# Shaping a minibinder for a bacterial peroxide stress regulator

Our target is a bacterial peroxide stress response regulator from the Fur family of transcriptional regulators. The site we are looking at is largely helical, with contributions from nearby loops and strands.

Here is the target: MKFSRQRECIREFLAGRQDHPTAETVYTNVKKEFPNISLGTVYRNLSLLTEVGELQKISTGIGPDRFDWNTAPHYHVLCTKCGCVMDLKLENIDHINILAGNEFEGRIDGHIAYFLGTCKDCLQKEGGAAGLQC

And here is our starting binder, 90 residues long: MSRAELFRIIKALFREYVPGAPEEEIDELVNHLLYAWEQHKKLFPGPEEREELYRQTLMFAEDLVRELTDDEEIVRKAARKILKVFKANQ

This is the structural model for those sequences.
């Protein structure tokens, strides 16, 4: 992969982030330095970084793809109220592979899982509305 | 039109306008164009967003053709033809 100033700008924006930005979020930031960049070029650079193992792409099927600087195996929660994607501190649950194996005549080599839930901020809004009577 | 058929048509445009470009490089660029088109349609789904959909698609097509040639006339002509194909497949 050859050097690109645009790709380096994208890498610097993503480095250490934990909020799983969309390509549009990356694009808005990168335009500050590269006003003529297209959104398609941002997608291409994100795809290249994913292909070489610097990023993980999160494709939930609900909304646009998101990108995660943390490429180590871990789990995510999608907030069904606001659409944010959050990391989940969860020990490996590989025992579900064993459970699946009981019903499968082949070999289970892993799993992919996204959790659905309600984030802290959205819970507080719900509690605040309900708490009007407290 | 299927993704495979769209790939063939756009690849043919790259071959027409940049005939010396390596086949593997053209394939990579066409795959990125198709992915971007799919994402752009999700971001710009309605008639009120159509101008931005086409503007973003044209800009990206120009960037990709520019990787294969320094001739800006070729860049402009090829990218406009590529956009026309996407418009017909909307």
């Amino acid at each position: 992969m050859k050097f690109s100033r645009q790709r380096e700008c994208i890498r610097e924006f993503l480095a250490g982030r934990q909020d799983h930005p969309t390509a549009e979020t990356v694009y808005t930031n990168v335009k500050k330095e590269f006003p003529n960049i297209s959104l398609g070029t941002v997608y291409r650079n994100l795809s290249l970084l994913t292909e070489v193992g610097e990023l993980q792409k999160i494709s939930t099927g609900i909304g646009p793809d998101r990108f995660d600087w943390n490429t180590a195996p871990h789990y995510h929660v999608l907030c069904t109220k606001c659409g944010c994607v959050m990391d989940l501190k969860l020990e490996n649950i590989d025992h579900i592979n064993i459970l699946a194996g009981n019903e499968f005549e082949g070999r289970i080599d892993g799993h992919i899982a996204y959790f659905l839930g309600t984030c802290k901020d959205c819970l507080q809004k719900e509690g605040g509305a309900a708490g009007l009577q407290c | 039109m299927s993704r495979a058929e769209l790939f063939r048509i756009i690849k043919a445009l790259f071959r027409e306008y940049v005939p010396g470009a390596p086949e593997e490089e053209i394939d990579e660029l066409v795959n990125h164009l198709l992915y971007a088109w799919e994402q752009h349609k999700k971001l710009f789904p309605g008639p009120e967003e159509r101008e931005e959909l086409y503007r973003q698609t044209l800009m990206f097509a120009e960037d990709l053709v520019r990787e294969l040639t320094d001739d800006e006339e070729i860049v402009r002509k090829a990218a406009r033809k590529i956009l026309k194909v996407f418009k017909a497949n909307q």

Every structure and binding outcome you will meet is computed, not measured. Each variant changes the binder and is compared with the baseline, our best design so far. Residues belong to the binder unless I assign them to the target.

## Variant 1: glutamine 39 to arginine, phenylalanine 60 to histidine

With these changes, the binder is predicted to bind less avidly. Arg39 gains a salt bridge to target Glu24, but His60 gives up phenylalanine's packing against target Thr41 and Arg44. The binder shifts, and Tyr35 loses its hydrogen bond to target Asp65. Either change could be responsible.

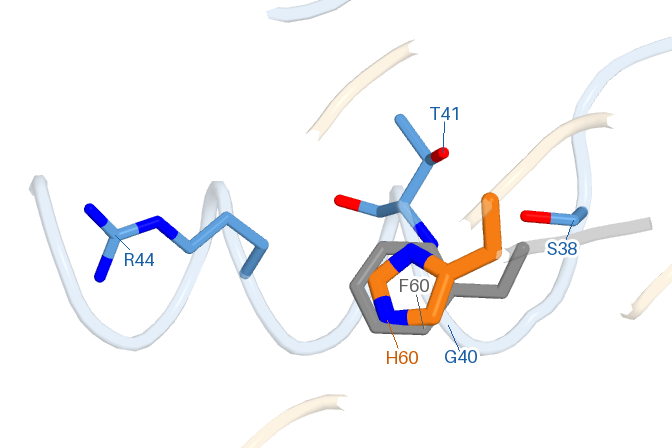
Phenylalanine 60 (gray) to histidine (orange), with target Ser38, Gly40, Thr41 and Arg44 in blue. Here and below, any dashes link polar atoms that lie close in one sampled model; the text goes by what most predictions agree on, which may be fewer bonds.

## Variant 2: glutamate 28 to phenylalanine, arginine 55 to asparagine

Following this pair, we expect the target to be bound worse than by the baseline. Glu28 only grazes target Arg44 and Leu48, as Arg55 does target Tyr27. The variant cannot be placed reliably, so contacts offer no explanation.

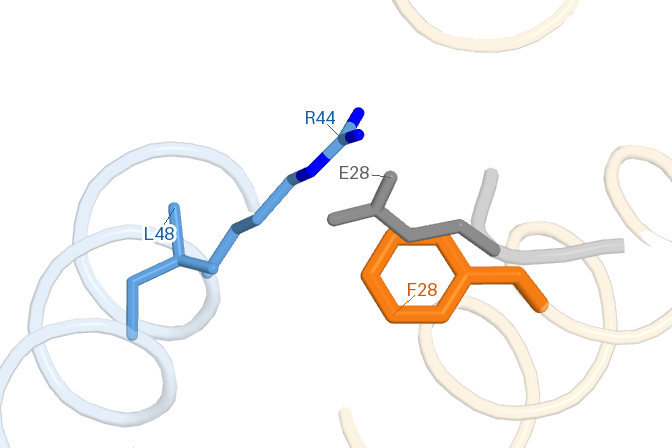
Glutamate 28 to phenylalanine, beside target Arg44 and Leu48.

## Variant 3: glutamate 28 to isoleucine, phenylalanine 44 to isoleucine

These changes appear to have little effect on predicted binding. Neither isoleucine keeps a lasting contact, which suggests that Phe44's packing against target Leu39 is dispensable. We keep the starting design.

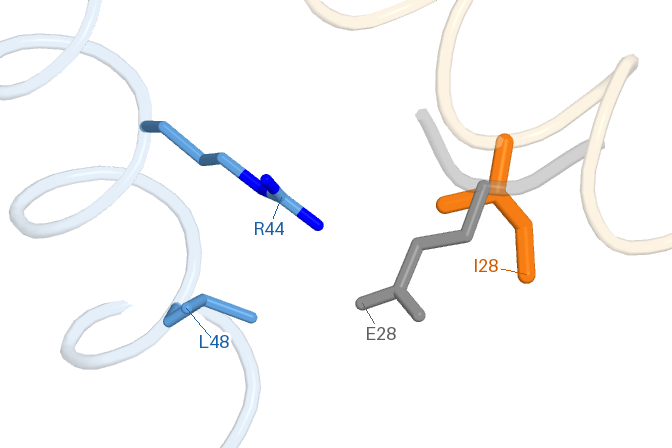
Glutamate 28 to isoleucine, beside target Arg44 and Leu48.

## Variant 4: glutamine 39 to phenylalanine, phenylalanine 60 to aspartate

In this variant, the modelled interaction is strongly disfavoured. In the baseline, Gln39 rests on target Tyr43, and Phe60 covers target Gly40, Thr41 and Arg44. Trading that ring for a small charged group could be costly, but we have no dependable new structure to check.

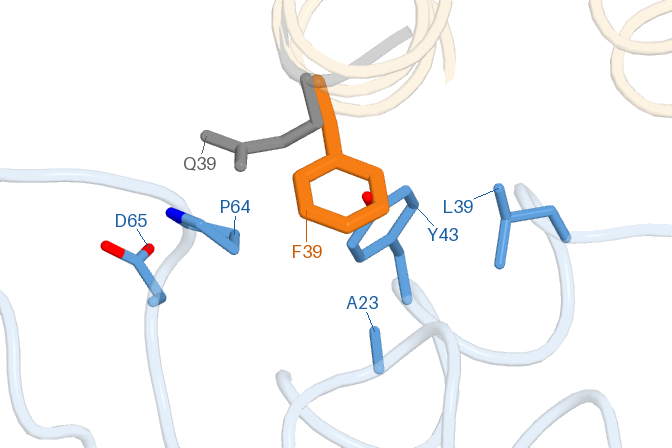
Glutamine 39 to phenylalanine, overlaid on the baseline pose, with target Leu39, Tyr43, Pro64 and Asp65.

## Variant 5: leucine 29 to phenylalanine, glutamine 39 to glycine

This pair likely makes a looser binder, according to the prediction. Phe29 leans on target Arg44, which leucine only brushes, while Gly39 nearly loses touch with target Tyr43. That loss, or glycine's tendency to weaken helices, may outweigh the gain.

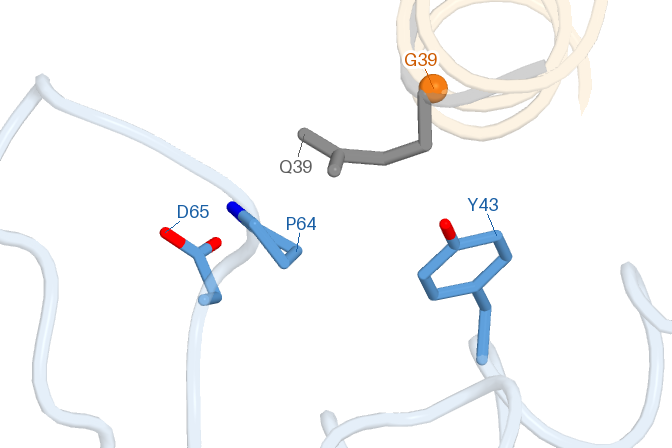
Glutamine 39 to glycine, with target Tyr43, Pro64 and Asp65.

## Variant 6: glutamate 28 to aspartate, phenylalanine 44 to isoleucine

With these changes, the modelled binder may well bind more avidly, and both enter the baseline. Ile44 again lets go of target Leu39, while Ala36 now meets target Tyr43. Only position 28 differs from variant 3, so aspartate seems preferable to isoleucine there. Yet Asp28 sits near another negative charge, target Glu51, so its own contacts don't explain the gain.

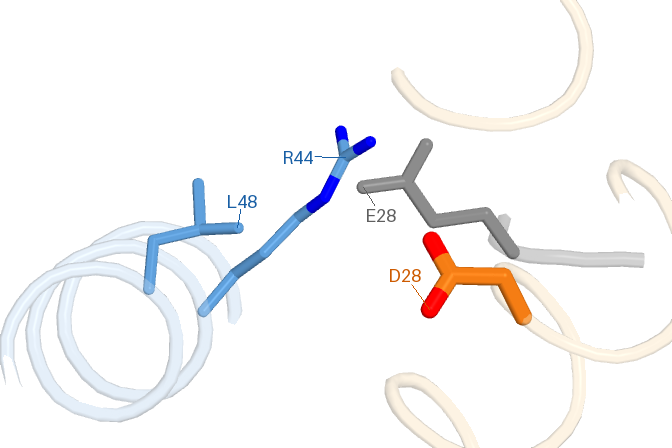
Glutamate 28 to aspartate, beside target Arg44 and Leu48.

## Variant 7: aspartate 28 to glutamine, aspartate 63 to histidine

Following these changes, we expect the target to be bound far worse than by our new baseline. Beforehand, Asp28 lies near target Glu51, and Asp63 just skims target Ser38 and Thr41. Afterwards, no trustworthy arrangement emerges, leaving the cause open.

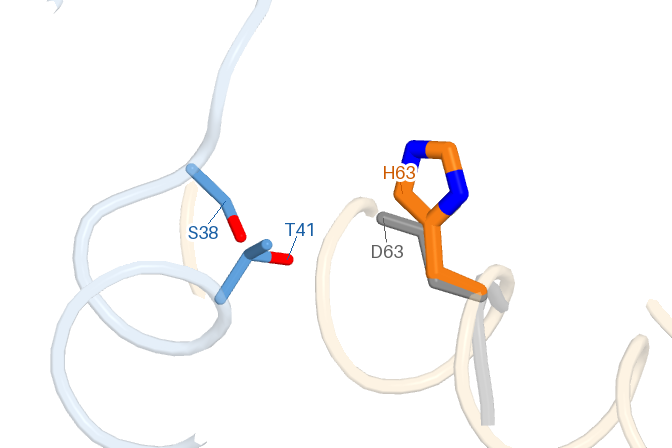
Aspartate 63 to histidine, overlaid on the baseline pose, with target Ser38 and Thr41.

## Variant 8: alanine 36 to leucine, glutamate 67 to aspartate

This pair appears to impair predicted binding severely. Leu36 keeps alanine's contact with target Tyr43 and adds target Leu39 and Gly40, while Asp67 preserves the salt bridge to target Arg44. The contacts don't account for the drop, though leucine may crowd a tight space.

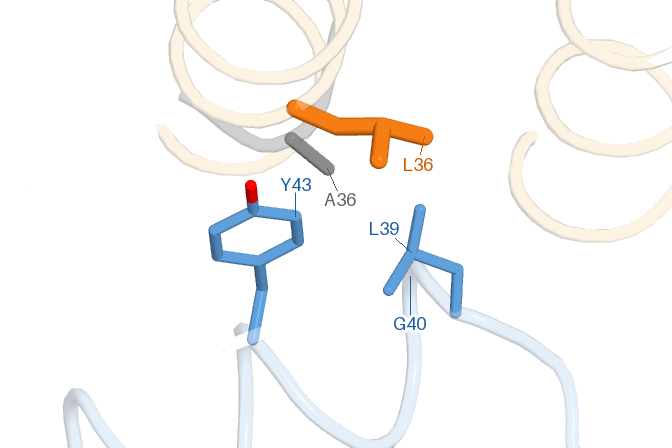
Alanine 36 to leucine, with target Leu39, Gly40 and Tyr43.

## Variant 9: histidine 40 to methionine

In this variant, the computed interaction is favoured, so Met40 joins the baseline. Where histidine touches only target Leu39, methionine also reaches target Tyr43; a flexible, nonpolar chain plausibly suits this hydrophobic patch. Elsewhere, Leu43 gains contact with target Tyr43, and Asp28 forms a salt bridge with target Arg44.

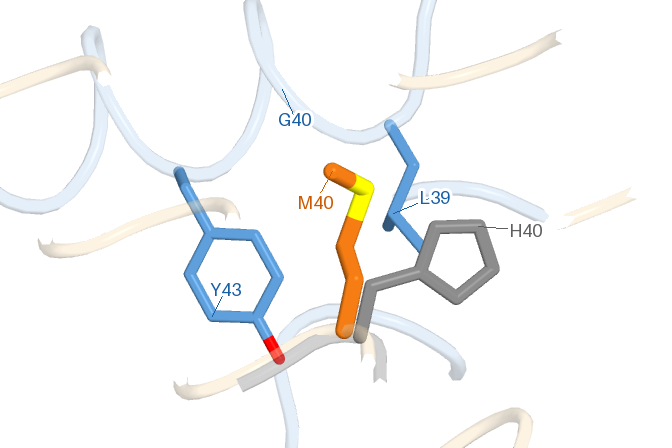
Histidine 40 to methionine, with target Leu39, Gly40 and Tyr43.

## Variant 10: lysine 42 to isoleucine, leucine 43 to valine

This pair is predicted to make a tighter binder, and we carry both forward. Ile42 keeps lysine's contact with target Pro64 and adds target Gly63. The smaller Val43 releases target Glu24 and Tyr43 but stays on that proline. His32 also gains a hydrogen bond to target Arg44 and packing against target Ser47 and Leu48, so perhaps the whole helix seats better.

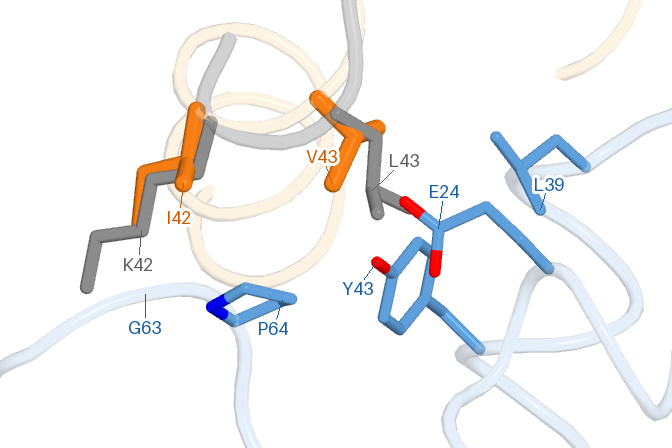
Lysine 42 to isoleucine and leucine 43 to valine, with target Glu24, Tyr43, Gly63 and Pro64.

## Variant 11: aspartate 63 to histidine

With histidine here, the binder is expected to bind less avidly. In the current baseline, Asp63 hydrogen bonds to target Thr41, which His63 hardly reaches. A compact carboxylate is probably the better partner for that threonine.

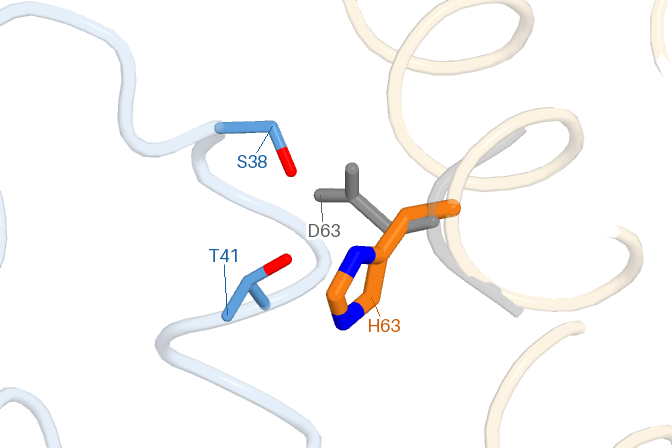
Aspartate 63 to histidine, beside target Ser38 and Thr41.

## Variant 12: glutamate 67 to arginine

Following this charge reversal, the target is predicted to be bound about as well as by the baseline, which we keep. Arg67 lies against target Arg44, replacing a salt bridge with neighbouring positive charges, and His32 and Leu64 lose some packing. That salt bridge apparently matters less than you might think.

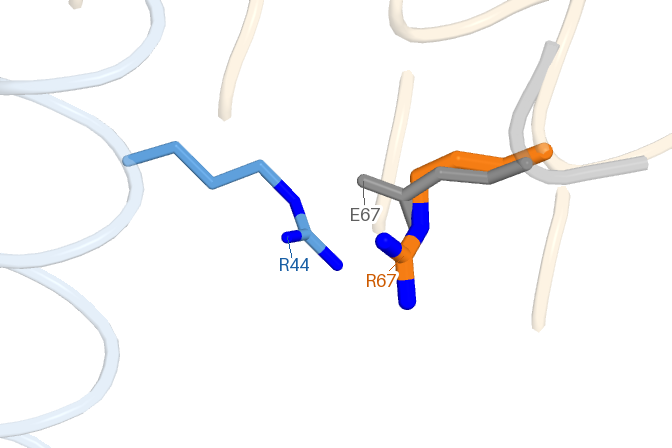
Glutamate 67 to arginine, beside target Arg44.

## Variant 13: phenylalanine 60 to methionine

Methionine here appears to impair modelled binding. It retains target Gly40 but loses target Thr41 and Arg44. Meanwhile, His32 trades target Arg44, Ser47 and Leu48 for target Tyr43. A broad, flat ring seems to cover this stretch of helix better than a slender chain.

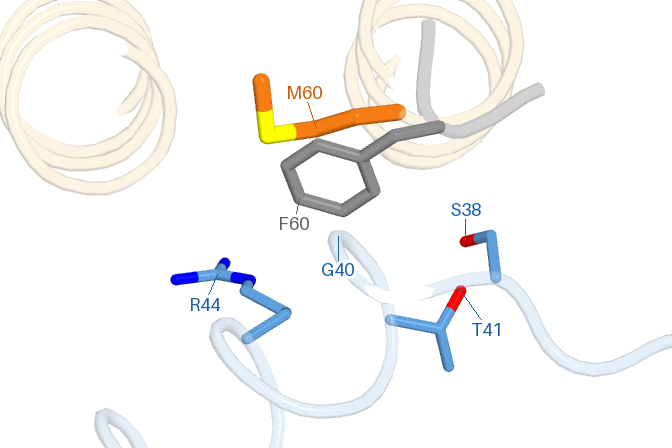
Phenylalanine 60 to methionine, with target Ser38, Gly40, Thr41 and Arg44.

## Variant 14: glutamate 49 to glycine

In this variant, the computed interaction is essentially unaffected, and the baseline stands. Position 49 lies in a loop where neither residue consistently touches the target, which probably explains the tolerance.

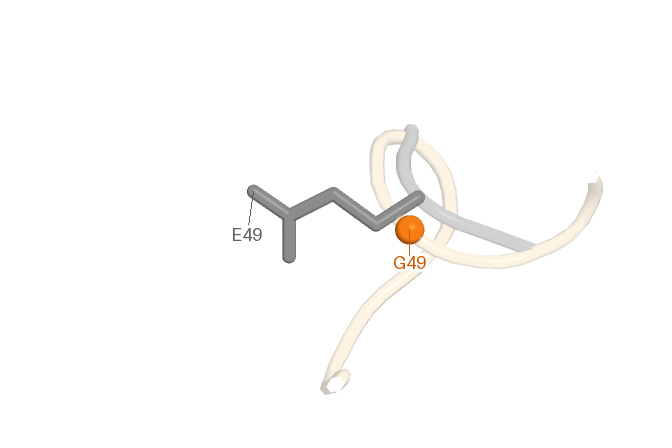
Glutamate 49 to glycine, with no target residue close enough to draw.

## Variant 15: glutamine 39 to histidine, methionine 40 to aspartate

This pair likely makes a far looser binder, the prediction tells us. In the baseline, Gln39 lies against target Tyr43 and hydrogen bonds to target Asp65, including its backbone, while Met40 covers target Leu39 and Tyr43. Neither replacement holds a contact, and the binder shifts. A charge facing that hydrophobic patch may hurt, but we cannot separate the two changes.

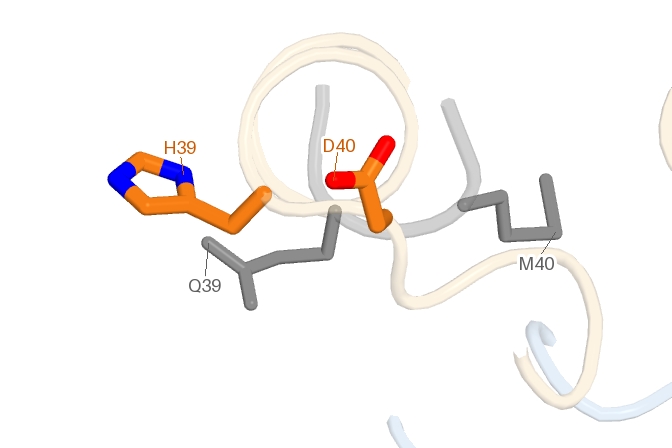
Glutamine 39 to histidine and methionine 40 to aspartate, with the baseline binder overlaid on the new pose and no target residue close enough to draw.

## Variant 16: methionine 59 to histidine

This change appears to leave predicted binding much as it is. His59 keeps methionine's contact with target Ser38 and adds a hydrogen bond to the backbone of target Asn36. That bond may merely replace one made with water. The baseline stays.

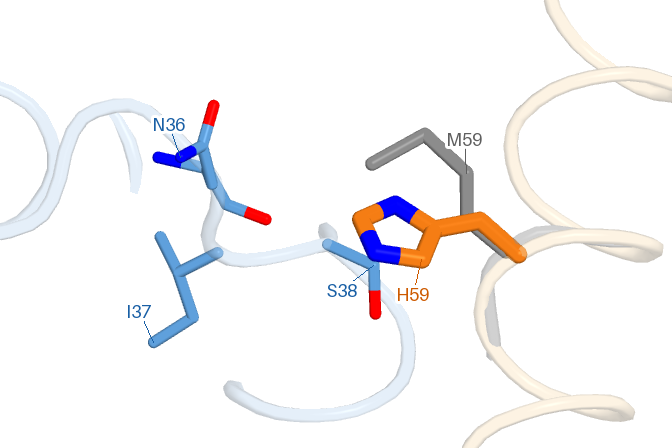
Methionine 59 to histidine, with target Asn36, Ile37 and Ser38.

## The resulting design

Our best design is variant 10, predicted to bind far better than the start. It carries glutamate 28 to aspartate, histidine 40 to methionine, lysine 42 to isoleucine, leucine 43 to valine and phenylalanine 44 to isoleucine.

Here is its sequence: MSRAELFRIIKALFREYVPGAPEEEIDDLVNHLLYAWEQMKIVIPGPEEREELYRQTLMFAEDLVRELTDDEEIVRKAARKILKVFKANQ

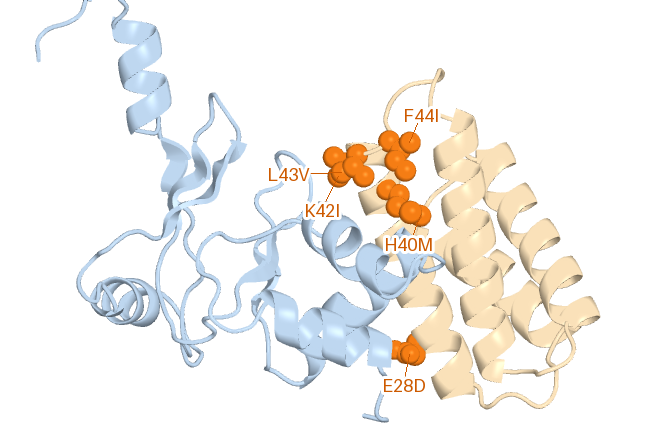
The final complex, with the target pale blue, the binder pale orange and the changed side chains as orange spheres.

## What this target wants

On the binder's second helix, the predictions favour nonpolar coverage: methionine at 40 against target Leu39 and Tyr43, and the Ile42 and Val43 pair against target Pro64. Polar contacts accompany it, with Tyr35 and Gln39 bonding to target Asp65, and Asp28 and His32 engaging target Arg44.

On the third helix, they favour phenylalanine at 60, across target Gly40, Thr41 and Arg44, and aspartate at 63 to bond with that threonine. Positions 59 and 67, like loop position 49, tolerate the replacements tried.

The predictions argue against giving up Phe60 or Asp63. More tentatively, because these changes come in pairs, they also discourage replacing Gln39, enlarging Ala36 or putting a negative charge at position 40.